# Editing an antibody against a fungal CoA-binding protein

The starting design is an antibody Fv that sits across helices and a neighbouring loop of its target, a CoA-binding domain-containing protein from Pezizomycotina (possibly one domain of it). The light chain (LC) covers most of the helical patch, and both it and the heavy chain (HC) hold the loop.

Target: METAIRTFFANPRFAVVGASSDTAKYGYKVFAWYLSHGLPVTGINPKTPTILEQQTVPGLDSLEAPSETSVSIITPPAITLKTVERAKELGIKVVWCQPGSENEEVLQFAKNNGITCIANGACVLVDGENGLKLAGRDWKL

Starting design: VH: EVQLQQSGAELVKPGASVKLSCTASGFSVTDNYIHWVKQRPEQGLEWIGRIMLSWGDLRYDPKFQGKATITADTSSNSAYLQVSSLTSEDTAVYYCARSDIRTTFMDYWGQGTSVTVSS VL: DIQMTQTTSSLSASLGDRVTISCRASQDSYKLVNWYQQKPDGTVKLLIYYASRLYSGVPSRFSGSGSGTDYSLTISNLEQEDVATYFCQQLVGDRRTFGGGTKLEIK

Predicted starting complex, target first:
């Protein structure tokens, strides 16, 4: 797990699939976490162009530098599978499946395709700050 | 040098409208957020709303829906606040402030424009 | 609803003192809380962003802390130039809300 988290925070950019403007949802909470830690973050949301005064884009295809982007995923497992399949095609190398977002199919696909997948109850809201320390990361604005 | 220069003081009658300007130097209003903030005499700060042209982000606090209109003009590098149907409650200093697209903090503020609504 | 509360509206202290100004959000702000200084002449400056980060050029005697709903600004070694009103601000649900302000005076 530590090696995967270190890999996750080594990238210069982040994206949140399932980003939300609904303050009760984890997609909002995870997005706010990136922002409040000074990390460059793009929300993936098909409906609104901005969340928390940050850019959103409708899908992974719209990311400017997918191979330099680590992706947090807050979606049901069937959607997560489609997301990780597309991530492979775009050269995204590391994803973080928030609790409830992965199933065995997702994990197997990531393993078979060389995508580092943080999963099994790991939560960026709980483990993220220690993960930044493990990666030796100074956040900068 | 980043600066926001606001238009001069206004003395206006109840029921009228006023349009305040905020001109940016050292950055583009097209690619940055411009916020408007109201401060009544001896009172605190109230966020009115924001505009960011490039991302089509225009939002108001619910209290100012229908009362305030925020616009921006790329050619003059300026943002504007129009306050309509003026009452004594609109007597205030109005500030504009910038926030960068990478942050949530308003790092540069204009000097404020005093609006007095007098019957 | 979405609110920021500064229960202390006015504070008087001596030069060299340490003062702490508190701010409470009606719901978790996820550290998206900033602190601003408004001088008596109306000039407004950013001091602290994301609850605890010192803005460039702000003296190190200013510091911020907090998480969840509770946030504070601390001024150590109070100086005459610190006479001002201090406002917290949050960004929650795509709205910004200021606290009511705390006026600091030197006696």
């Amino acid at each position: 797990m530590e090696t995967a988290i270190r890999t996750f925070f080594a990238n210069p950019r982040f994206a949140v699939v399932g980003a939300s403007s609904d303050t009760a949802k984890y997609g909002y909470k995870v997005f706010a976490w990136y922002l409040s830690h000074g990390l460059p973050v793009t929300g993936i949301n098909p409906k609104t162009p901005t969340i928390l005064e940050q850019q959103t884009v409708p899908g992974l295809d719209s990311l400017e530098a997918p191979s330099e982007t680590s992706v947090s995923i807050i979606t049901p497992p069937a959607i997560t599978l489609k997301t990780v399949e597309r991530a492979k095609e775009l050269g995204i190398k590391v994803v973080w499946c928030q609790p409830g977002s992965e199933n065995e199919e997702v994990l197997q696909f990531a393993k078979n395709n060389g995508i580092t997948c943080i999963a099994n109850g790991a939560c960026v809201l709980v483990d993220g700050e220690n993960g930044l320390k493990l990666a030796g990361r100074d956040w900068k604005l | 040098e980043v600066q926001l220069q606001q238009s001069g003081a206004e003395l206006v009658k109840p029921g009228a409208s006023v349009k305040l300007s905020c001109t940016a130097s050292g950055f583009s209003v097209t690619d940055n957020y411009i916020h408007w903030v109201k401060q009544r005499p001896e009172q605190g700060l109230e966020w009115i709303g924001r505009i960011m042209l490039s991302w089509g982000d225009l939002r108001y606090d619910p209290k100012f829906q229908g009362k305030a209109t925020i616009t921006a003009d790329t050619s003059s590098n300026s943002a504007y606040l129009q306050v309509s149907s003026l009452t004594s409650e609109d007597t205030a200093v109005y500030y504009c402030a910038r926030s960068d697209i990478r942050t949530t903090f308003m790092d540069y503020w204009g000097q404020g424009t005093s609006v007095t609504v007098s019957s | 609803d979405i609110q920021m509360t500064q229960t202390t509206s006015s504070l008087s202290a001596s030069l060299g003192d340490r003062v702490t100004i508190s701010c409470r959000a009606s719901q978790d702000s996820y550290k998206l809380v900033n602190w601003y200084q408004q001088k008596p002449d109306g000039t407004v400056k950013l001091l602290i962003y994301y609850a605890s980060r010192l803005y460039s050029g702000v003296p190190s005697r200013f510091s911020g802390s907090g998480s969840g709903t509770d946030y504070s600004l601390t001024i150590s070694n109070l100086e005459q130039e610190d006479v001002a009103t201090y406002f917290c601000q949050q960004l929650v649900g795509d709205r910004r809300t200021f606290g009511g302000g705390t006026k600091l005076e030197i006696k």

Numbering runs sequentially along each chain, not by an antibody scheme. Binder residues are marked HC or LC, and unmarked residues belong to the target.

The target's Glu53 lies between the chains, forming salt bridges with HC Arg50 and LC Arg96. LC Tyr30 and LC Leu32 rest against the helical surface from Tyr28 to Ser36, while LC Lys31 pairs with Glu129.

All structures and outcomes here are computed rather than measured, with a model's rating of the interface standing in for binding. Each step edits the current lead, initially the starting design.

## 1. HC R50Q + LC V92Y

What happens when HC Arg50, a partner of Glu53, becomes glutamine, and LC Val92, which grazes Thr23 and Tyr28, becomes tyrosine? The variant is predicted to bind far more weakly and cannot be placed reliably. Losing a salt bridge is a plausible cause, though the bulky tyrosine may also interfere.

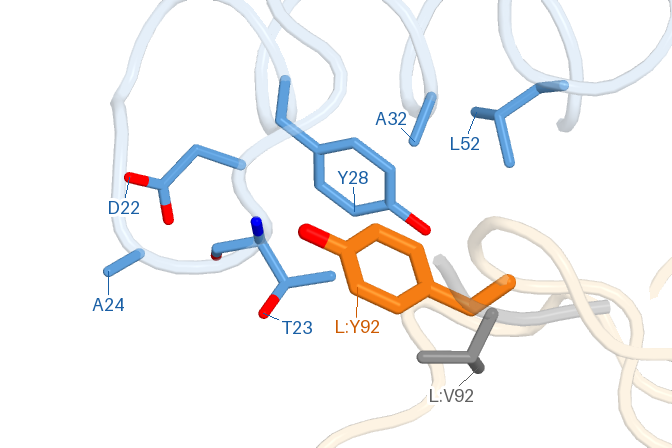
LC V92Y overlaid on the earlier pose near Thr23 and Tyr28, with the old side chain gray, the new one orange and target residues blue. Only one of the repeated predictions is pictured each time, with dashes for its possible hydrogen bonds; the text counts only contacts that most of the models share.

## 2. LC Y30L + LC D94G

LC Tyr30 lies against Tyr28, Lys29 and Ala32, with a backbone hydrogen bond to Ser36. LC Asp94 touches Ile51 and hydrogen-bonds to the Leu52 backbone. How do leucine and glycine compare?

They are far inferior by the score. Leucine keeps the packing but loses the Ser36 bond, and glycine makes no lasting contact. Some packing shifts elsewhere, and HC Ser99 loses its bond to Glu53. The missing hydrogen bonds and a floppier loop may both contribute.

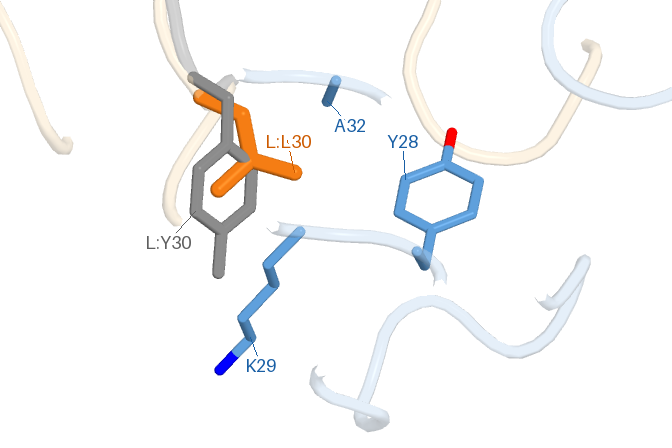
LC Y30L beside Tyr28, Lys29 and Ala32.

## 3. HC D57N + LC L32N

What does asparagine do in place of both HC Asp57, which hydrogen-bonds to Thr50, and LC Leu32, which nestles among Leu35, Ser36 and Leu52? The pair is predicted to be strongly deleterious, and the binding mode is uncertain. A polar amide probably suits those target leucines poorly.

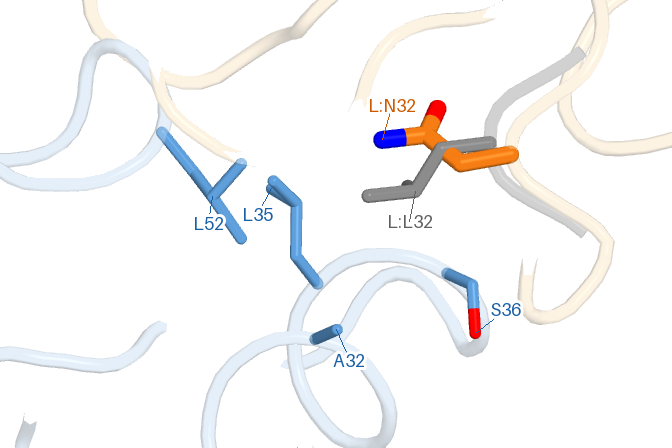
LC L32N overlaid on the earlier pose, with Ala32, Leu35, Ser36 and Leu52.

## 4. HC F105I + LC G93S

HC Phe105 touches Leu141, and LC Gly93 makes a backbone hydrogen bond to Tyr28. What if they become isoleucine and serine? Predicted binding is much weaker, with no dependable structure. The LC loop may need glycine's small size or backbone freedom, but the lost ring could also matter.

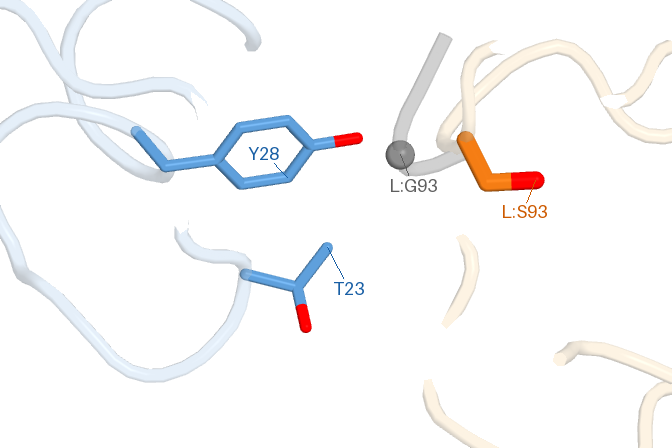
LC G93S overlaid on the earlier pose, near Thr23 and Tyr28.

## 5. HC I101V + LC L91F

HC Ile101 has a backbone hydrogen bond to Gln54, while LC Leu91 presses against Leu52 and Glu53. How does trimming the first to valine and enlarging the second to phenylalanine play out? The result is far inferior by the score, and its placement is unclear. Valine can make the same backbone bond, so crowding by phenylalanine seems likelier to be responsible.

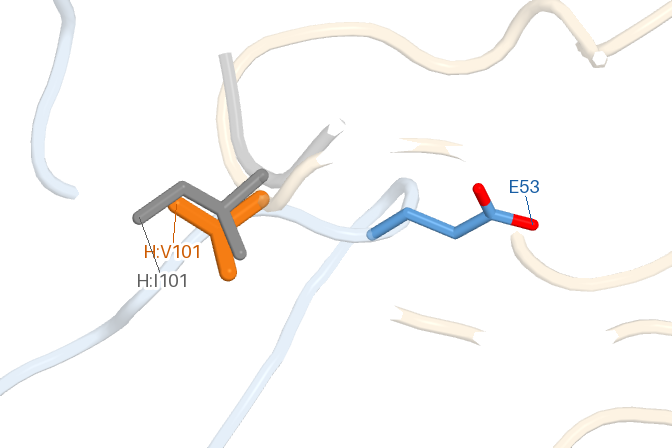
HC I101V overlaid on the earlier pose, with Glu53.

## 6. HC R59Y + LC L91M

What if LC Leu91, beside Leu52 and Glu53, becomes methionine, while HC Arg59, without a stable target contact, becomes tyrosine? This is predicted to be highly deleterious, and no convincing complex emerges. Leucine's branched shape may matter here, although neither replacement is tested alone.

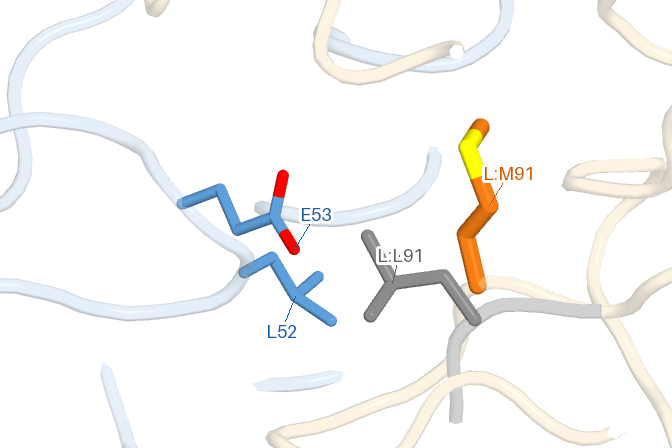
LC L91M overlaid on the earlier pose, beside Leu52 and Glu53.

## 7. HC I101T + HC R102K

HC Ile101 has its backbone bond to Gln54, and HC Arg102 only brushes Leu35 and Gln54. What do threonine and lysine bring? The variant is predicted to bind more tightly and becomes the current lead, carrying both edits forward.

Threonine keeps the backbone bond, lysine skims Gln54, and LC Tyr49 and LC Tyr50 lose touch with Leu141. These contacts do not explain the gain.

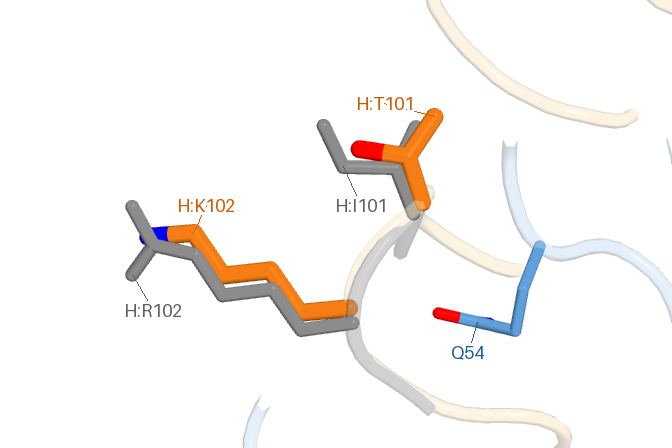
HC I101T + HC R102K beside Gln54.

## 8. HC Y33N + HC T104Y

HC Tyr33 flanks Glu53, and HC Thr104 touches Leu35. What follows from changing them to asparagine and tyrosine? The design is far inferior to the current lead by the score and has no reliable pose. It may lose a supporting wall beside Glu53, crowd Leu35, or both.

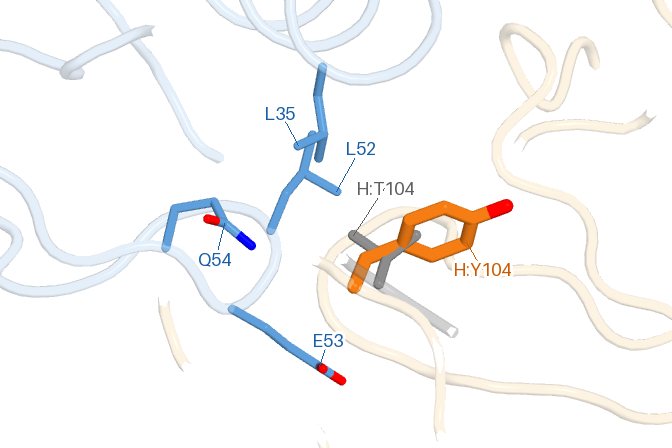
HC T104Y with Leu35, Leu52, Glu53 and Gln54.

## 9. HC D57T + LC Y50D

How does the design respond to threonine at HC Asp57, the partner of Thr50, and aspartate at LC Tyr50, which rests on Ser36? It is predicted to bind much more weakly, and it adopts a different pose. The threonine now touches Asp127, and the aspartate forms a salt bridge with Lys29. That bridge apparently cannot make up for leaving the original arrangement.

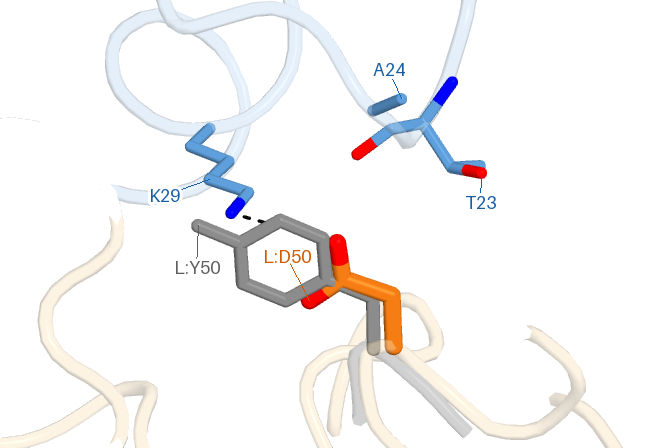
LC Y50D near Thr23, Ala24 and Lys29, with the old binder overlaid on the new pose.

## 10. HC W55H + HC T104K

HC Trp55 spans Thr50, Gln54 and Gln55, while HC Thr104 meets Leu35. How do histidine and lysine fare there? They are predicted to be strongly deleterious, leaving the geometry unresolved. Histidine probably covers less of the loop, and a charge may be unwelcome beside Leu35.

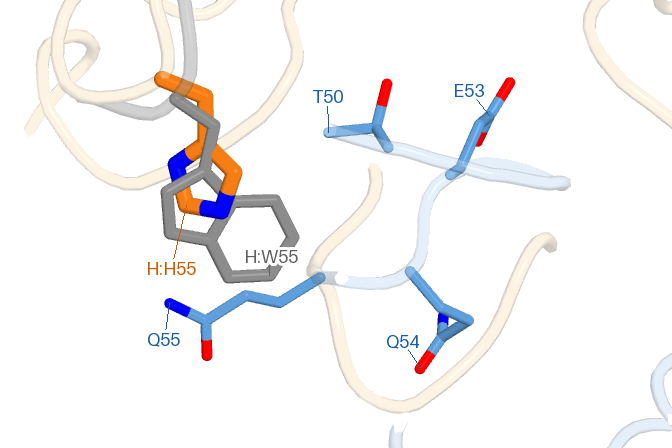
HC W55H overlaid on the earlier pose, with Thr50, Gln54 and Gln55.

## 11. HC D57L + LC Y30I

In the current lead, HC Asp57 bonds to Thr50, and LC Tyr30 touches Lys29 and Ala32 and has its backbone bond to Ser36. What do leucine and isoleucine change? Predicted binding is far weaker, with no trustworthy placement. As in step 2, an aliphatic side chain may replace the flat ring poorly, though the HC edit could share the blame.

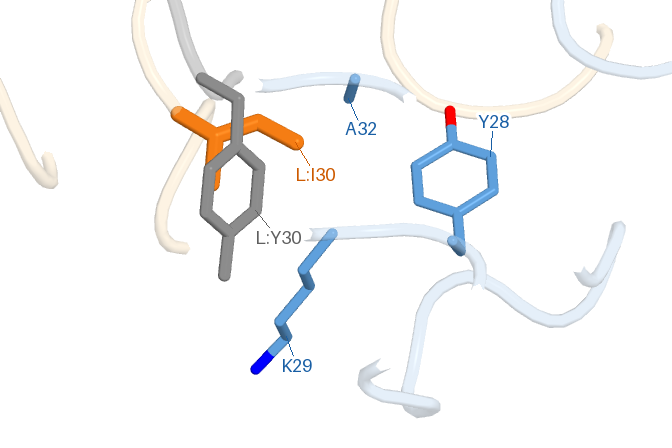
LC Y30I beside Tyr28, Lys29 and Ala32.

## 12. HC M52I + HC M106F

Neither HC Met52 nor HC Met106 consistently touches the target. What happens when they become isoleucine and phenylalanine? The variant is superior by the score, and both edits join the current lead.

Neither new residue makes a steady contact. However, HC Thr103 gains a backbone hydrogen bond to Gln54, and HC Trp55 replaces HC Asp57 as the hydrogen-bond partner of Thr50 while giving up packing against Thr50 and Gln54. The edits may reshape the loops from within.

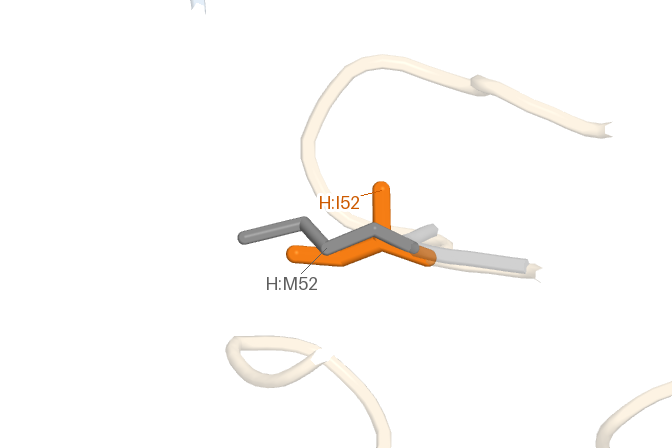
HC M52I, with no target residue close enough to draw.

## 13. LC Y30W + LC L32T

LC Tyr30 lies along Tyr28, Lys29 and Ala32, and LC Leu32 now meets Ala32, Leu35, Ser36 and Leu52. How do tryptophan and threonine suit this patch? The pair is far inferior by the score and yields no clear pose. Tryptophan may be too large, or threonine too short and polar.

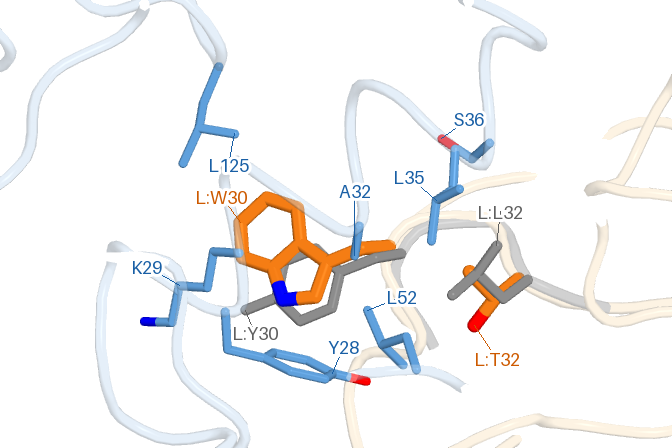
LC Y30W + LC L32T with Tyr28, Lys29, Ala32, Leu35, Ser36 and Leu52.

## 14. HC T104I + LC Y30F

What if HC Thr104, against Leu35, becomes isoleucine, and LC Tyr30, against Tyr28, Lys29 and Ala32, becomes phenylalanine? The change is predicted to be roughly neutral, so the current lead stays.

Both positions keep their contacts, including the backbone bond to Ser36, although HC Thr103 loses its bond to Gln54. This suggests that the tyrosine's ring matters more than its hydroxyl.

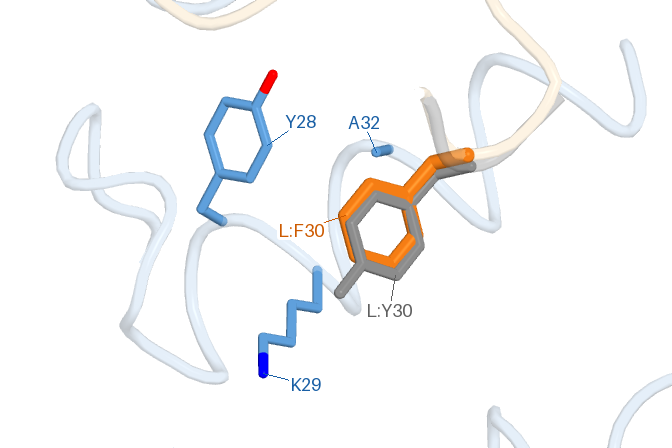
LC Y30F beside Tyr28, Lys29 and Ala32.

## 15. HC T103N + LC L32W

HC Thr103 has its backbone bond to Gln54, and LC Leu32 sits among Ala32, Leu35, Ser36 and Leu52. What comes of asparagine and tryptophan? The variant is predicted to bind far more weakly, and its position is uncertain. Tryptophan plausibly overfills a space that leucine fits.

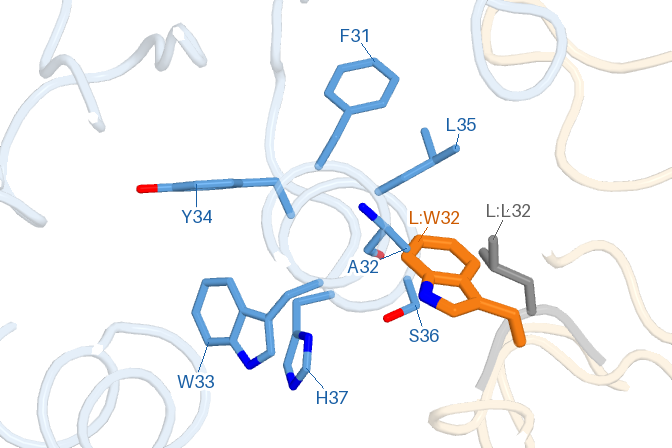
LC L32W overlaid on the earlier pose, along the target stretch from Phe31 to His37.

## The resulting design

The best design comes from step 12 and carries HC M52I + HC I101T + HC R102K + HC M106F. It is far superior to the start by the score, and its interface is predicted with confidence.

Final design: VH: EVQLQQSGAELVKPGASVKLSCTASGFSVTDNYIHWVKQRPEQGLEWIGRIILSWGDLRYDPKFQGKATITADTSSNSAYLQVSSLTSEDTAVYYCARSDTKTTFFDYWGQGTSVTVSS VL: DIQMTQTTSSLSASLGDRVTISCRASQDSYKLVNWYQQKPDGTVKLLIYYASRLYSGVPSRFSGSGSGTDYSLTISNLEQEDVATYFCQQLVGDRRTFGGGTKLEIK

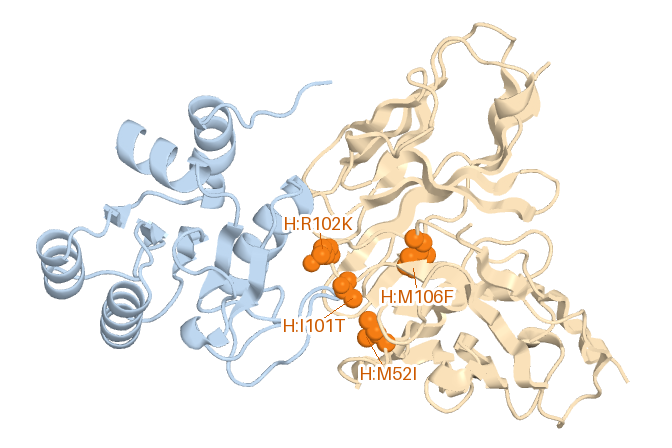
The final complex, with the target pale blue, the binder pale orange and side chains that differ from the start as orange spheres.

## What this target wants from a binder

The predictions favor enclosing Glu53 with positive charges from HC Arg50 and LC Arg96, flanked by the HC Tyr33 ring and branched LC Leu91. On the helical patch, they favor tyrosine or phenylalanine at LC 30, a medium hydrophobic side chain like leucine at LC 32, and the retained LC Tyr50 and LC Gly93. HC Trp55 and a backbone bond to Gln54 hold more of the target loop, while threonine or isoleucine fits at HC 104 beside Leu35.

They disfavor removing the charge or ring beside Glu53, putting polar or oversized residues at LC 32, and replacing LC Leu91. Because every edit comes in a pair, these assignments remain inferences. The predicted gains come from HC loop positions whose side chains make little or no target contact, with the central contact residues left intact.